Designing an antibody Fv against a prophage regulatory protein

The target is a bacterial prophage regulatory protein: MERKSSALLRRPAVKAKTGLSTSSIYAKMARDEFPKPIRLGPKSVAWIEDEVDAWIAARVAASRQGEAA

The starting Fv, numbered sequentially along each chain, is: VH: QVQLVQSGAEVKKPGASVKVSCKASGYTSINAVYHWVRQAPGQGLEWMGRILYDDGDTKYAPRLQDRVTMTRDTSTSTVYMELSSLRSEDTAVYYCARTYRLNIPSFYWGQGTTVTVSS VL: DVVMTQSPLSLPVTLGQPASISCKSSQSLLDSDGILLLNWFQQRPGQSPRRLIYEGSNRDSGVPDRFSGSGSGTDFTLKISRVEAEDVGVYYCMQYLQLPRTFGQGTRLEIK

Folding the sequences together gives this model.
């Protein structure tokens, strides 16, 4: 089976890509404003990189829409 | 562009259930969040709950959690809200509304579905 | 639950004049990044609501620039610089800091 290019990101990588703090990530998740992680094991989660990238793209578009207005 | 089309008006007796559908006219992103909001005659808006389109996870308003069920069918781009044990005070227009997990840049509302509960 | 309180509940205005609608929340709607988690909606007579303002001050797509939102952690204002006939309707603020989402009572704007 051929692998897709989407990676799984642990929290440090998510923080690095988004610039968000841990508390901000979890607060946004709680109000449905950030992708939910997938569970890798009983005490282990990761985020799908394509979903995190889509979140980043949406924030960039929103910021630039506001500037154009 | 994107339209949310809701099922038609319903008249129900107290104690019955109603199931309202909300169908997207185009592709629905897995990041979509569907909210249900109702508005009793002459009253304001009341948030009922929301369902995540990708996995079907739900959160309901505490006042309604014992009576409301939300589901989705990704093969038809449709979400559903079912309200059981209907009372006269459930008479309202029921709206579905869609946003993304980012709540920007879009926020779409369906046309509303009138549910009348009368004895 | 976060309580949202709007004033006035009824707002008659003269065509072409400004209008101002107030909304207050029972707790701060600032997130840790300084973003105001407040939407404004417009509901014209017989229509579904539509969003006008997100994040307290950003106009949604297609919303005329005569609409503006401002606010601080618990006090928010929607302004219409010059009211037009098409602006008749009910305006709602909504917090999205937490679930359940809660709306203000609504402000009915009418041309006098």
């Amino acid at each position: 089976m051929e692998r897709k290019s989407s990676a799984l990101l642990r929290r440090p990588a998510v923080k690095a890509k988004t610039g968000l703090s841990t508390s901000s990530i979890y607060a946004k998740m709680a109000r449905d404003e950030f992708p939910k992680p997938i569970r890798l094991g009983p005490k282990s989660v990761a985020w799908i990189e394509d979903e995190v990238d889509a979140w980043i793209a949406a924030r960039v578009a929103a910021s630039r829409q506001g500037e154009a207005a | 562009q994107v339209q949310l089309v809701q099922s038609g008006a319903e008249v129900k007796k107290p104690g019955a259930s109603v199931k309202v559908s909300c169908k997207a006219s185009g592709y629905t992103s897995i990041n979509a969040v569907y909210h249900w909001v109702r508005q009793a005659p002459g009253q304001g808006l009341e948030w009922m709950g929301r369902i995540l389109y990708d996995d079907g996870d739900t959160k309901y308003a505490p006042r309604l959690q014992d009576r409301v069920t939300m589901t989705r069918d990704t093969s038809t781009s449709t979400v559903y809200m079912e309200l059981s044990s209907l009372r006269s005070e459930d008479t309202a227009v029921y709206y579905c509304a869609r946003t993304y997990r980012l709540n920007i840049p879009s926020f779409y509302w369906g046309q509303g579905t009138t549910v009348t509960v009368s004895s | 639950d976060v309580v949202m309180t709007q004033s006035p509940l009824s707002l008659p205005v003269t065509l072409g004049q400004p209008a101002s609608i107030s909304c207050k929340s029972s707790q701060s709607l600032l997130d840790s990044d300084g973003i105001l988690l407040l939407n404004w909606f417009q509901q014209r007579p017989g229509q579904s609501p539509r969003r006008l303002i997100y994040e307290g001050s950003n106009r949604d797509s297609g919303v005329p620039d005569r609409f503006s939102g401002s606010g601080s952690g618990t006090d928010f204002t929607l302004k219409i610089s010059r009211v037009e006939a098409e602006d008749v309707g009910v305006y709602y603020c909504m917090q999205y800091l937490q679930l359940p989402r809660t709306f203000g009572q609504g402000t009915r704007l009418e041309i006098k």

All structures and binding effects here come from computation, not from measurement.

The first design makes the light-chain substitution Ser32→Trp in CDR-L1, where the serine only grazes target Ser24. Following this change, the Fv is predicted to bind about as strongly as before. The tryptophan lies against target Ser23 and Ser24, but covering these small polar residues apparently earns little. The starting Fv remains the template, the best design so far.

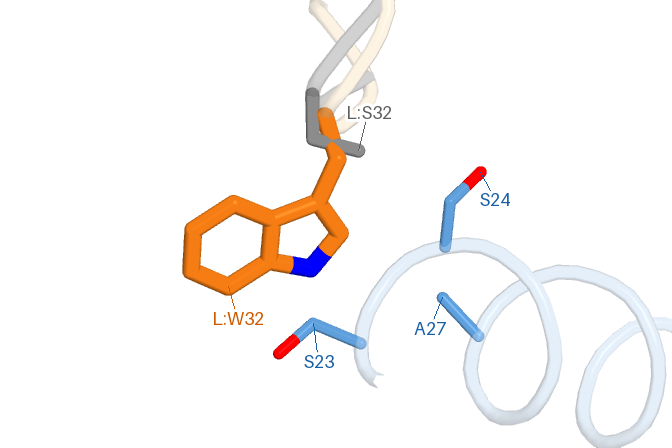
Light-chain Ser32→Trp, with the old side chain in gray, the new one in orange, and target Ser23, Ser24 and Ala27 in blue. Here and below, any dashes link polar atoms that lie close in one sampled model; some don't hold up in repeat predictions, and the text doesn't count them.

Light-chain Tyr96→Thr replaces a CDR-L3 ring that rests on target Glu33. Predicted affinity improves, and this design becomes the template. The threonine makes only faint contact with target Arg31 and Glu33, so the benefit may come from removing a bulky ring that crowds a charged patch.

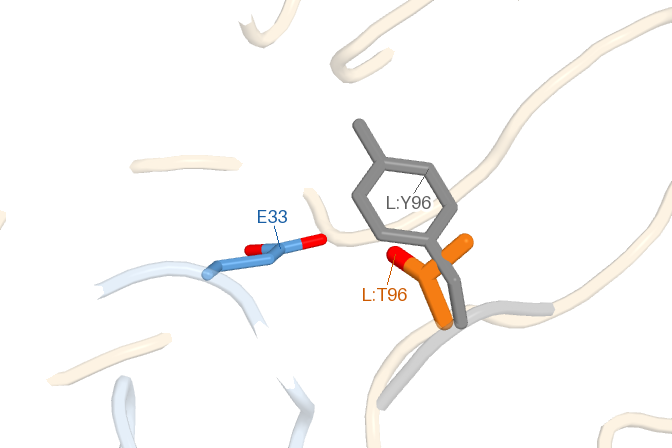
Light-chain Tyr96→Thr beside target Glu33.

Heavy-chain Pro105→Arg changes a CDR-H3 residue with no lasting target contact. Grafting it onto the template greatly improves the modelled grip, and it is carried forward. The arginine lies along target Ala61 and Ala62 and hydrogen-bonds to Gln65. Elsewhere, heavy-chain Asn31, Val33 and Asp54 gain contacts with target Glu51, Asp32 and Lys36, respectively. Replacing the rigid proline plausibly lets the loop settle and reach this helix.

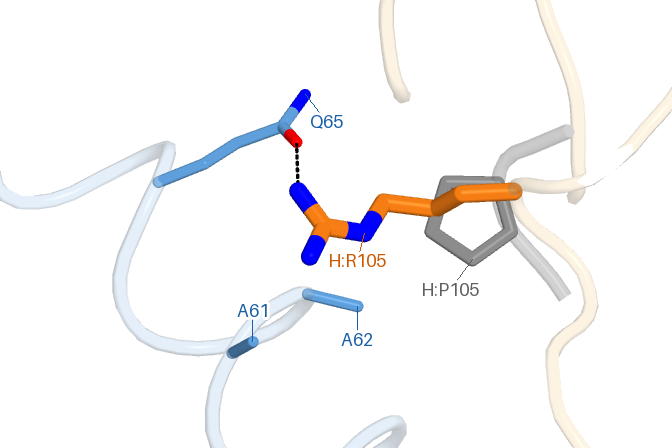
Heavy-chain Pro105→Arg with target Ala61, Ala62 and Gln65.

Light-chain Asp33→Asn alters a CDR-L1 residue that hydrogen-bonds to target Ser24 and forms a salt bridge with Lys28. Set against the template, this variant is predicted to be a far weaker binder. Asparagine keeps the hydrogen bond and nearly the same shape but loses the salt bridge, which suggests that the negative charge is what matters.

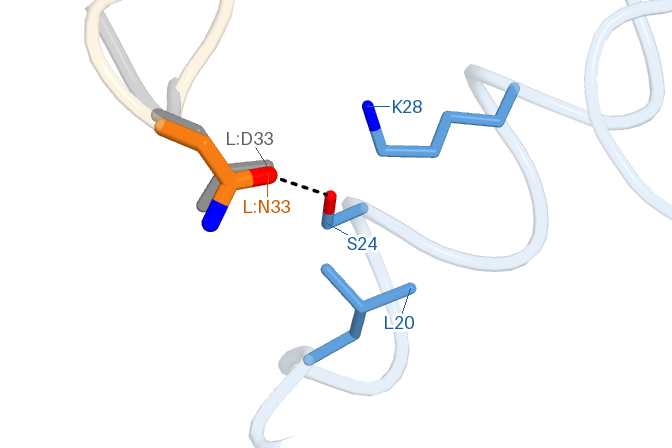
Light-chain Asp33→Asn near target Leu20, Ser24 and Lys28.

The next design combines heavy-chain Val33→Arg/light-chain Leu37→Asp. The valine, in CDR-H1, touches target Asp32, and the leucine, in CDR-L1, touches target Arg31. Following these substitutions, the Fv is expected to bind much more weakly. It cannot be placed reliably on the target, so there are no contacts to explain the loss. Both new charges look complementary on paper, and neither substitution can be blamed alone.

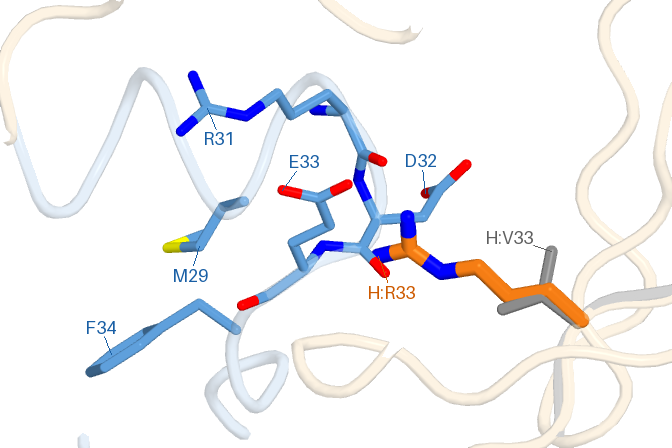
Heavy-chain Val33→Arg, laid onto the template's pose, near target Arg31, Asp32 and Glu33.

Heavy-chain Asn31→His changes a CDR-H1 residue that hydrogen-bonds to target Glu51. Computed affinity is essentially unaltered, and the template stays. The histidine leans against Glu51 instead, apparently trading one modest interaction for another.

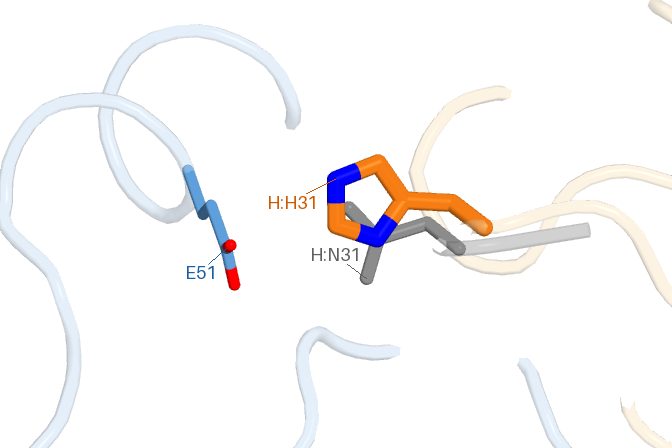
Heavy-chain Asn31→His beside target Glu51.

Heavy-chain Leu102→Phe enlarges a CDR-H3 side chain that sits against target Pro35 and Glu51. Grafting it onto the template sharply loosens the predicted grip. The ring meets target Pro35, Ala54 and Trp55, and light-chain Tyr54 reaches target Ala62, but heavy-chain Asn103 and Arg105 lose their hold on target Ala58 and Ala62. The changed shape probably disturbs how the rest of the loop fits the helix.

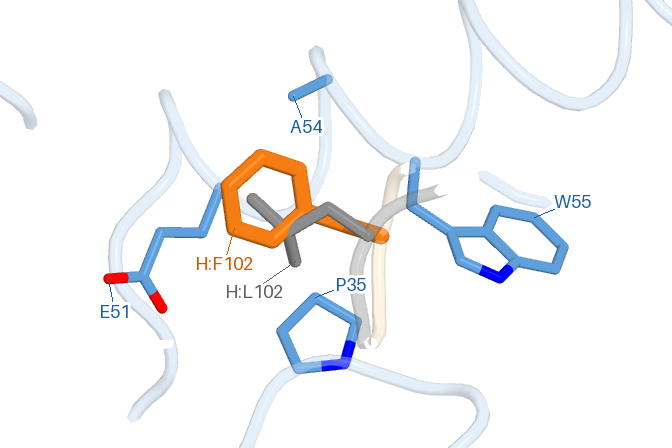
Heavy-chain Leu102→Phe among target Pro35, Glu51, Ala54 and Trp55.

Heavy-chain Leu102→Ile/light-chain Leu97→Phe changes that same leucine together with a CDR-L3 residue that just brushes target Arg31. Compared with the template, this variant is a weaker binder in the prediction. The isoleucine keeps target Pro35 and Glu51 and adds Ala54 and Trp55, while the phenylalanine remains marginal. Leucine's particular shape may suit the heavy-chain site better, though the two substitutions cannot be separated here.

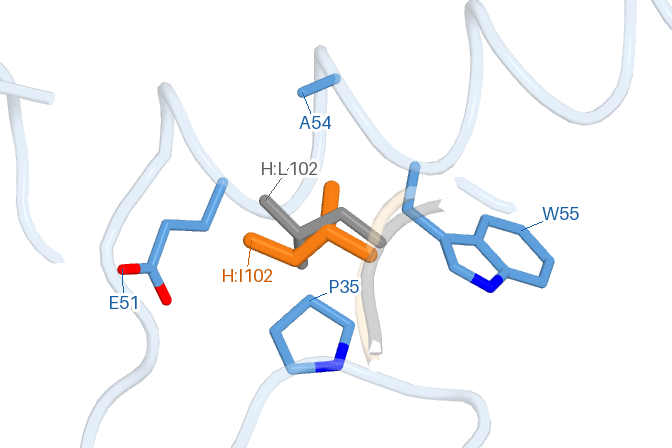
Heavy-chain Leu102→Ile among target Pro35, Glu51, Ala54 and Trp55.

Heavy-chain Asn31→His/Tyr100→His replaces the asparagine bonded to target Glu51 and a CDR-H3 tyrosine with no consistent target contact. With both substitutions, the Fv is predicted to bind more strongly, and both enter the template. His31 rests on target Glu51, His100 skims target Asp32, and heavy-chain Arg101 loses some packing against target Phe34. Since Asn31→His alone makes little difference, the gain probably depends on His100, by itself or with His31. The contacts do not show why.

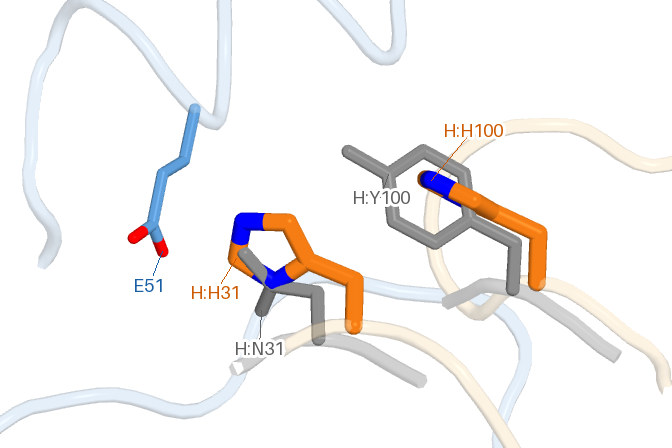
Heavy-chain Asn31→His/Tyr100→His, shown with target Glu51.

Heavy-chain Asp55→Gly removes a CDR-H2 side chain that forms a salt bridge with target Lys36. Predicted affinity stays about level, and the template keeps its aspartate. Glycine makes no stable contact, but neighboring heavy-chain Asp54, already paired with that lysine, adds a backbone hydrogen bond to it and may cover the loss.

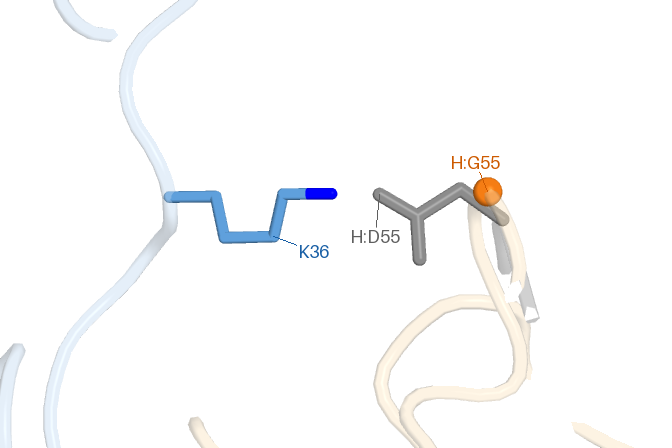
Heavy-chain Asp55→Gly near target Lys36.

Heavy-chain Arg105→Ile replaces the arginine that touches target Ala62 and hydrogen-bonds to Gln65. Grafting it onto the template leaves the modelled grip about the same, so it is not adopted. Isoleucine keeps the Ala62 contact without the hydrogen bond, while heavy-chain Ile104 and light-chain Tyr54 and Asn58 pick up target contacts. Arginine's charge therefore seems dispensable.

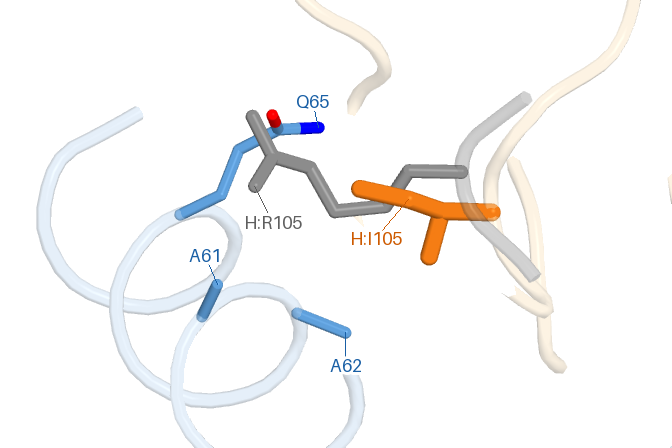
Heavy-chain Arg105→Ile with target Ala61, Ala62 and Gln65.

Light-chain Asp33→Trp/Leu37→Gln changes the aspartate that engages target Ser24 and Lys28 and the leucine beside target Arg31. Set against the template, the variant is computed to be a weaker binder. The tryptophan spreads over target Leu20, Lys28 and Trp55, the glutamine stays against Arg31, and light-chain Ser32 gains a hydrogen bond to target Ser24. The added surface probably fails to repay the lost salt bridge, although the glutamine may also contribute.

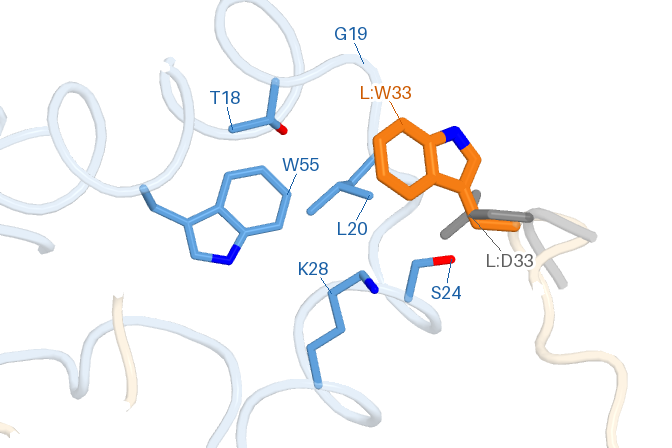
Light-chain Asp33→Trp among target Leu20, Ser24, Lys28 and Trp55.

Heavy-chain Asn103→Gly removes a CDR-H3 side chain that rests on target Ala58. Following this substitution, the Fv is expected to bind more weakly. Glycine hardly reaches Ala58, heavy-chain Arg105 lets go of target Ala62 and Gln65, and heavy-chain Arg101 trades its bond to target Met29 for contact with Phe34 and Pro35. A more flexible loop may hold these neighbors less well.

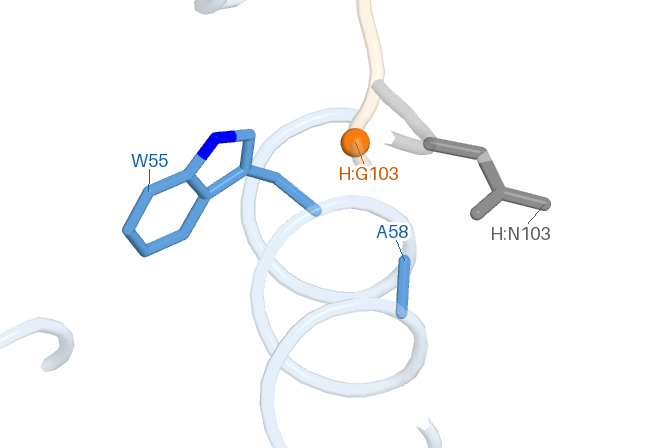
Heavy-chain Asn103→Gly near target Trp55 and Ala58.

Heavy-chain Asp55→Glu/Arg101→Thr alters the aspartate paired with target Lys36 and a CDR-H3 arginine. That arginine forms a salt bridge with target Asp32, lies against Lys36, and hydrogen-bonds to the backbone of Met29 and Phe34. Predicted affinity is compromised. The glutamate scarcely meets Lys36, and the threonine retains only contact with Asp32 and a backbone-to-backbone bond with Phe34. Because glycine is tolerated at heavy-chain position 55, losing the arginine is the likelier cause, though it is not tested alone.

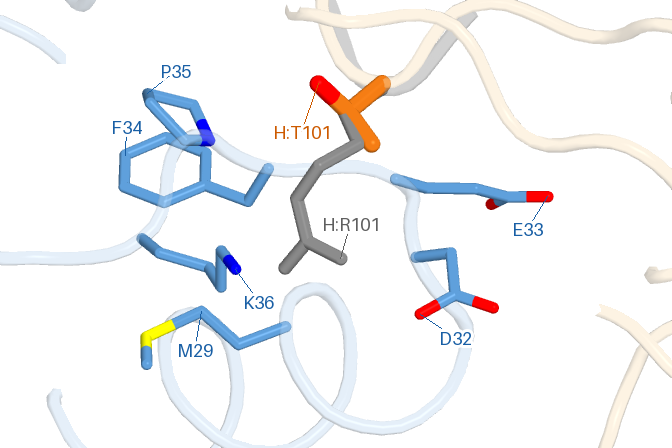
Heavy-chain Arg101→Thr with target Met29, Asp32, Phe34 and Lys36.

Heavy-chain Val33→Tyr puts a large ring where the valine meets target Asp32. Adding it to the template greatly loosens the computed grip. The tyrosine hydrogen-bonds to Asp32, and new salt bridges link heavy-chain Asp57 and Arg101 to target Lys36 and Glu51. However, heavy-chain His31, Asp54 and Arg101 lose their respective contacts with target Glu51, Lys36 and Met29. The site seems to need a small residue, which would also fit the earlier design with arginine here.

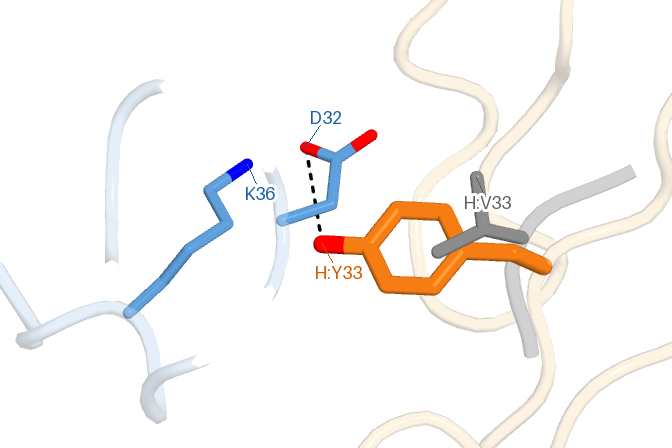
Heavy-chain Val33→Tyr near target Asp32 and Lys36.

Heavy-chain Arg105→Met again replaces the arginine that reaches target Ala62 and Gln65. The variant is predicted to be roughly equivalent to the template, which stays in place. Methionine lies along target Ala61 and Ala62, and light-chain Tyr54 also meets Ala62. Arginine, isoleucine and methionine all offer nonpolar surface to this alanine-rich helix, which may explain their similar results.

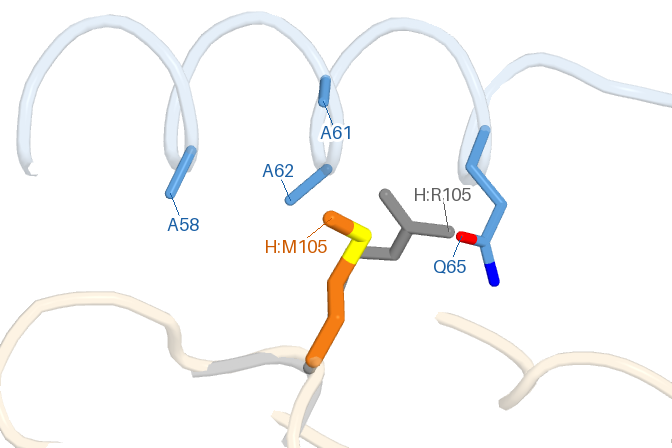
Heavy-chain Arg105→Met with target Ala58, Ala61, Ala62 and Gln65.

Light-chain Thr96→Pro changes the residue that lightly brushes target Arg31 and Glu33. Following the substitution, the Fv is expected to bind about as strongly as before, and threonine is retained. Proline only grazes Arg31, supporting the idea that compactness matters more here than any particular contact.

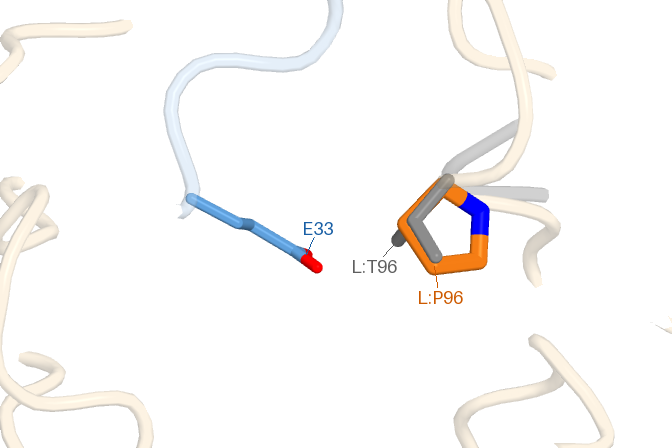
Light-chain Thr96→Pro beside target Glu33.

Light-chain Asp31→Glu lengthens a CDR-L1 side chain that forms salt bridges with target Lys28 and Arg31. Modelled affinity is essentially unaltered, so the template stands. Glutamate keeps those bridges, although light-chain Asp33 loses its hydrogen bond to target Ser24. With the charge preserved, exact length appears to matter little.

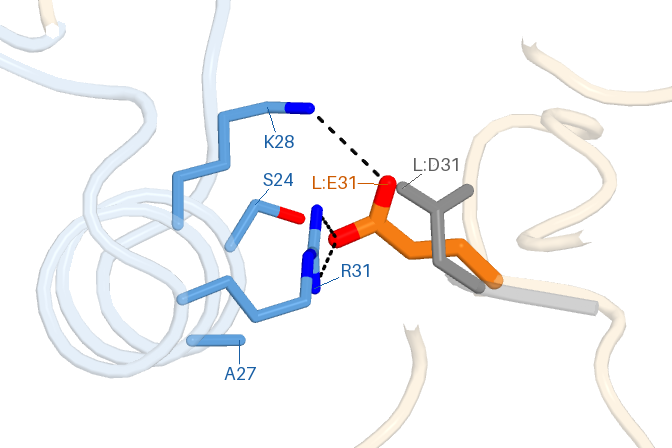
Light-chain Asp31→Glu near target Ser24, Lys28 and Arg31.

The best design overall carries heavy-chain Asn31→His/Tyr100→His/Pro105→Arg and light-chain Tyr96→Thr. It is predicted to bind far more strongly than the starting Fv, with a confidently modelled interface.

Its sequence is: VH: QVQLVQSGAEVKKPGASVKVSCKASGYTSIHAVYHWVRQAPGQGLEWMGRILYDDGDTKYAPRLQDRVTMTRDTSTSTVYMELSSLRSEDTAVYYCARTHRLNIRSFYWGQGTTVTVSS VL: DVVMTQSPLSLPVTLGQPASISCKSSQSLLDSDGILLLNWFQQRPGQSPRRLIYEGSNRDSGVPDRFSGSGSGTDFTLKISRVEAEDVGVYYCMQTLQLPRTFGQGTRLEIK

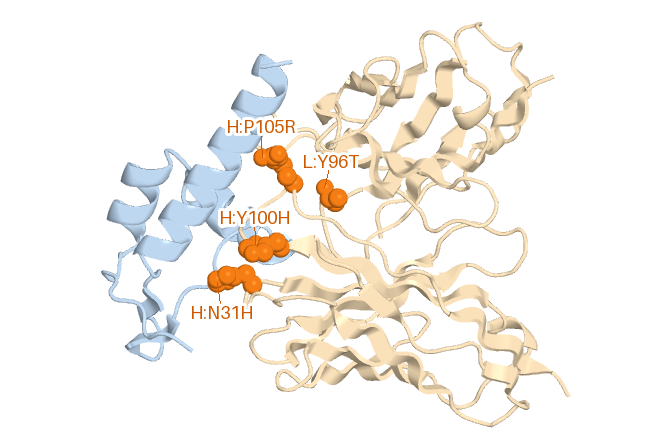
The whole final complex, with the target in pale blue, the Fv in pale orange, and side chains that differ from the start as orange spheres.

Against this target, the predictions favor matched charges held in well-fitting loops. Target Lys28 and Arg31 are best met by acids in the light chain: aspartate at position 33, and aspartate or glutamate at 31. Target Asp32 pairs with heavy-chain Arg50 and Arg101, the latter also holding the target's backbone. Target Lys36 pairs with heavy-chain Asp54 and Asp55, of which Asp55 can be spared.

Around these charges, the predictions favor a heavy chain with a small valine at 33, leucine at 102, asparagine at 103, and histidine at 100 alongside His31. Position 105 does well with arginine, isoleucine or methionine reaching target Ala62, and light-chain 96 with a compact threonine or proline. The things to avoid are neutralizing light-chain Asp33, adding bulk at heavy-chain 33 or 102, and placing glycine at heavy-chain 103 or proline at 105. A new contact is unlikely to help if making it displaces the neighboring ones.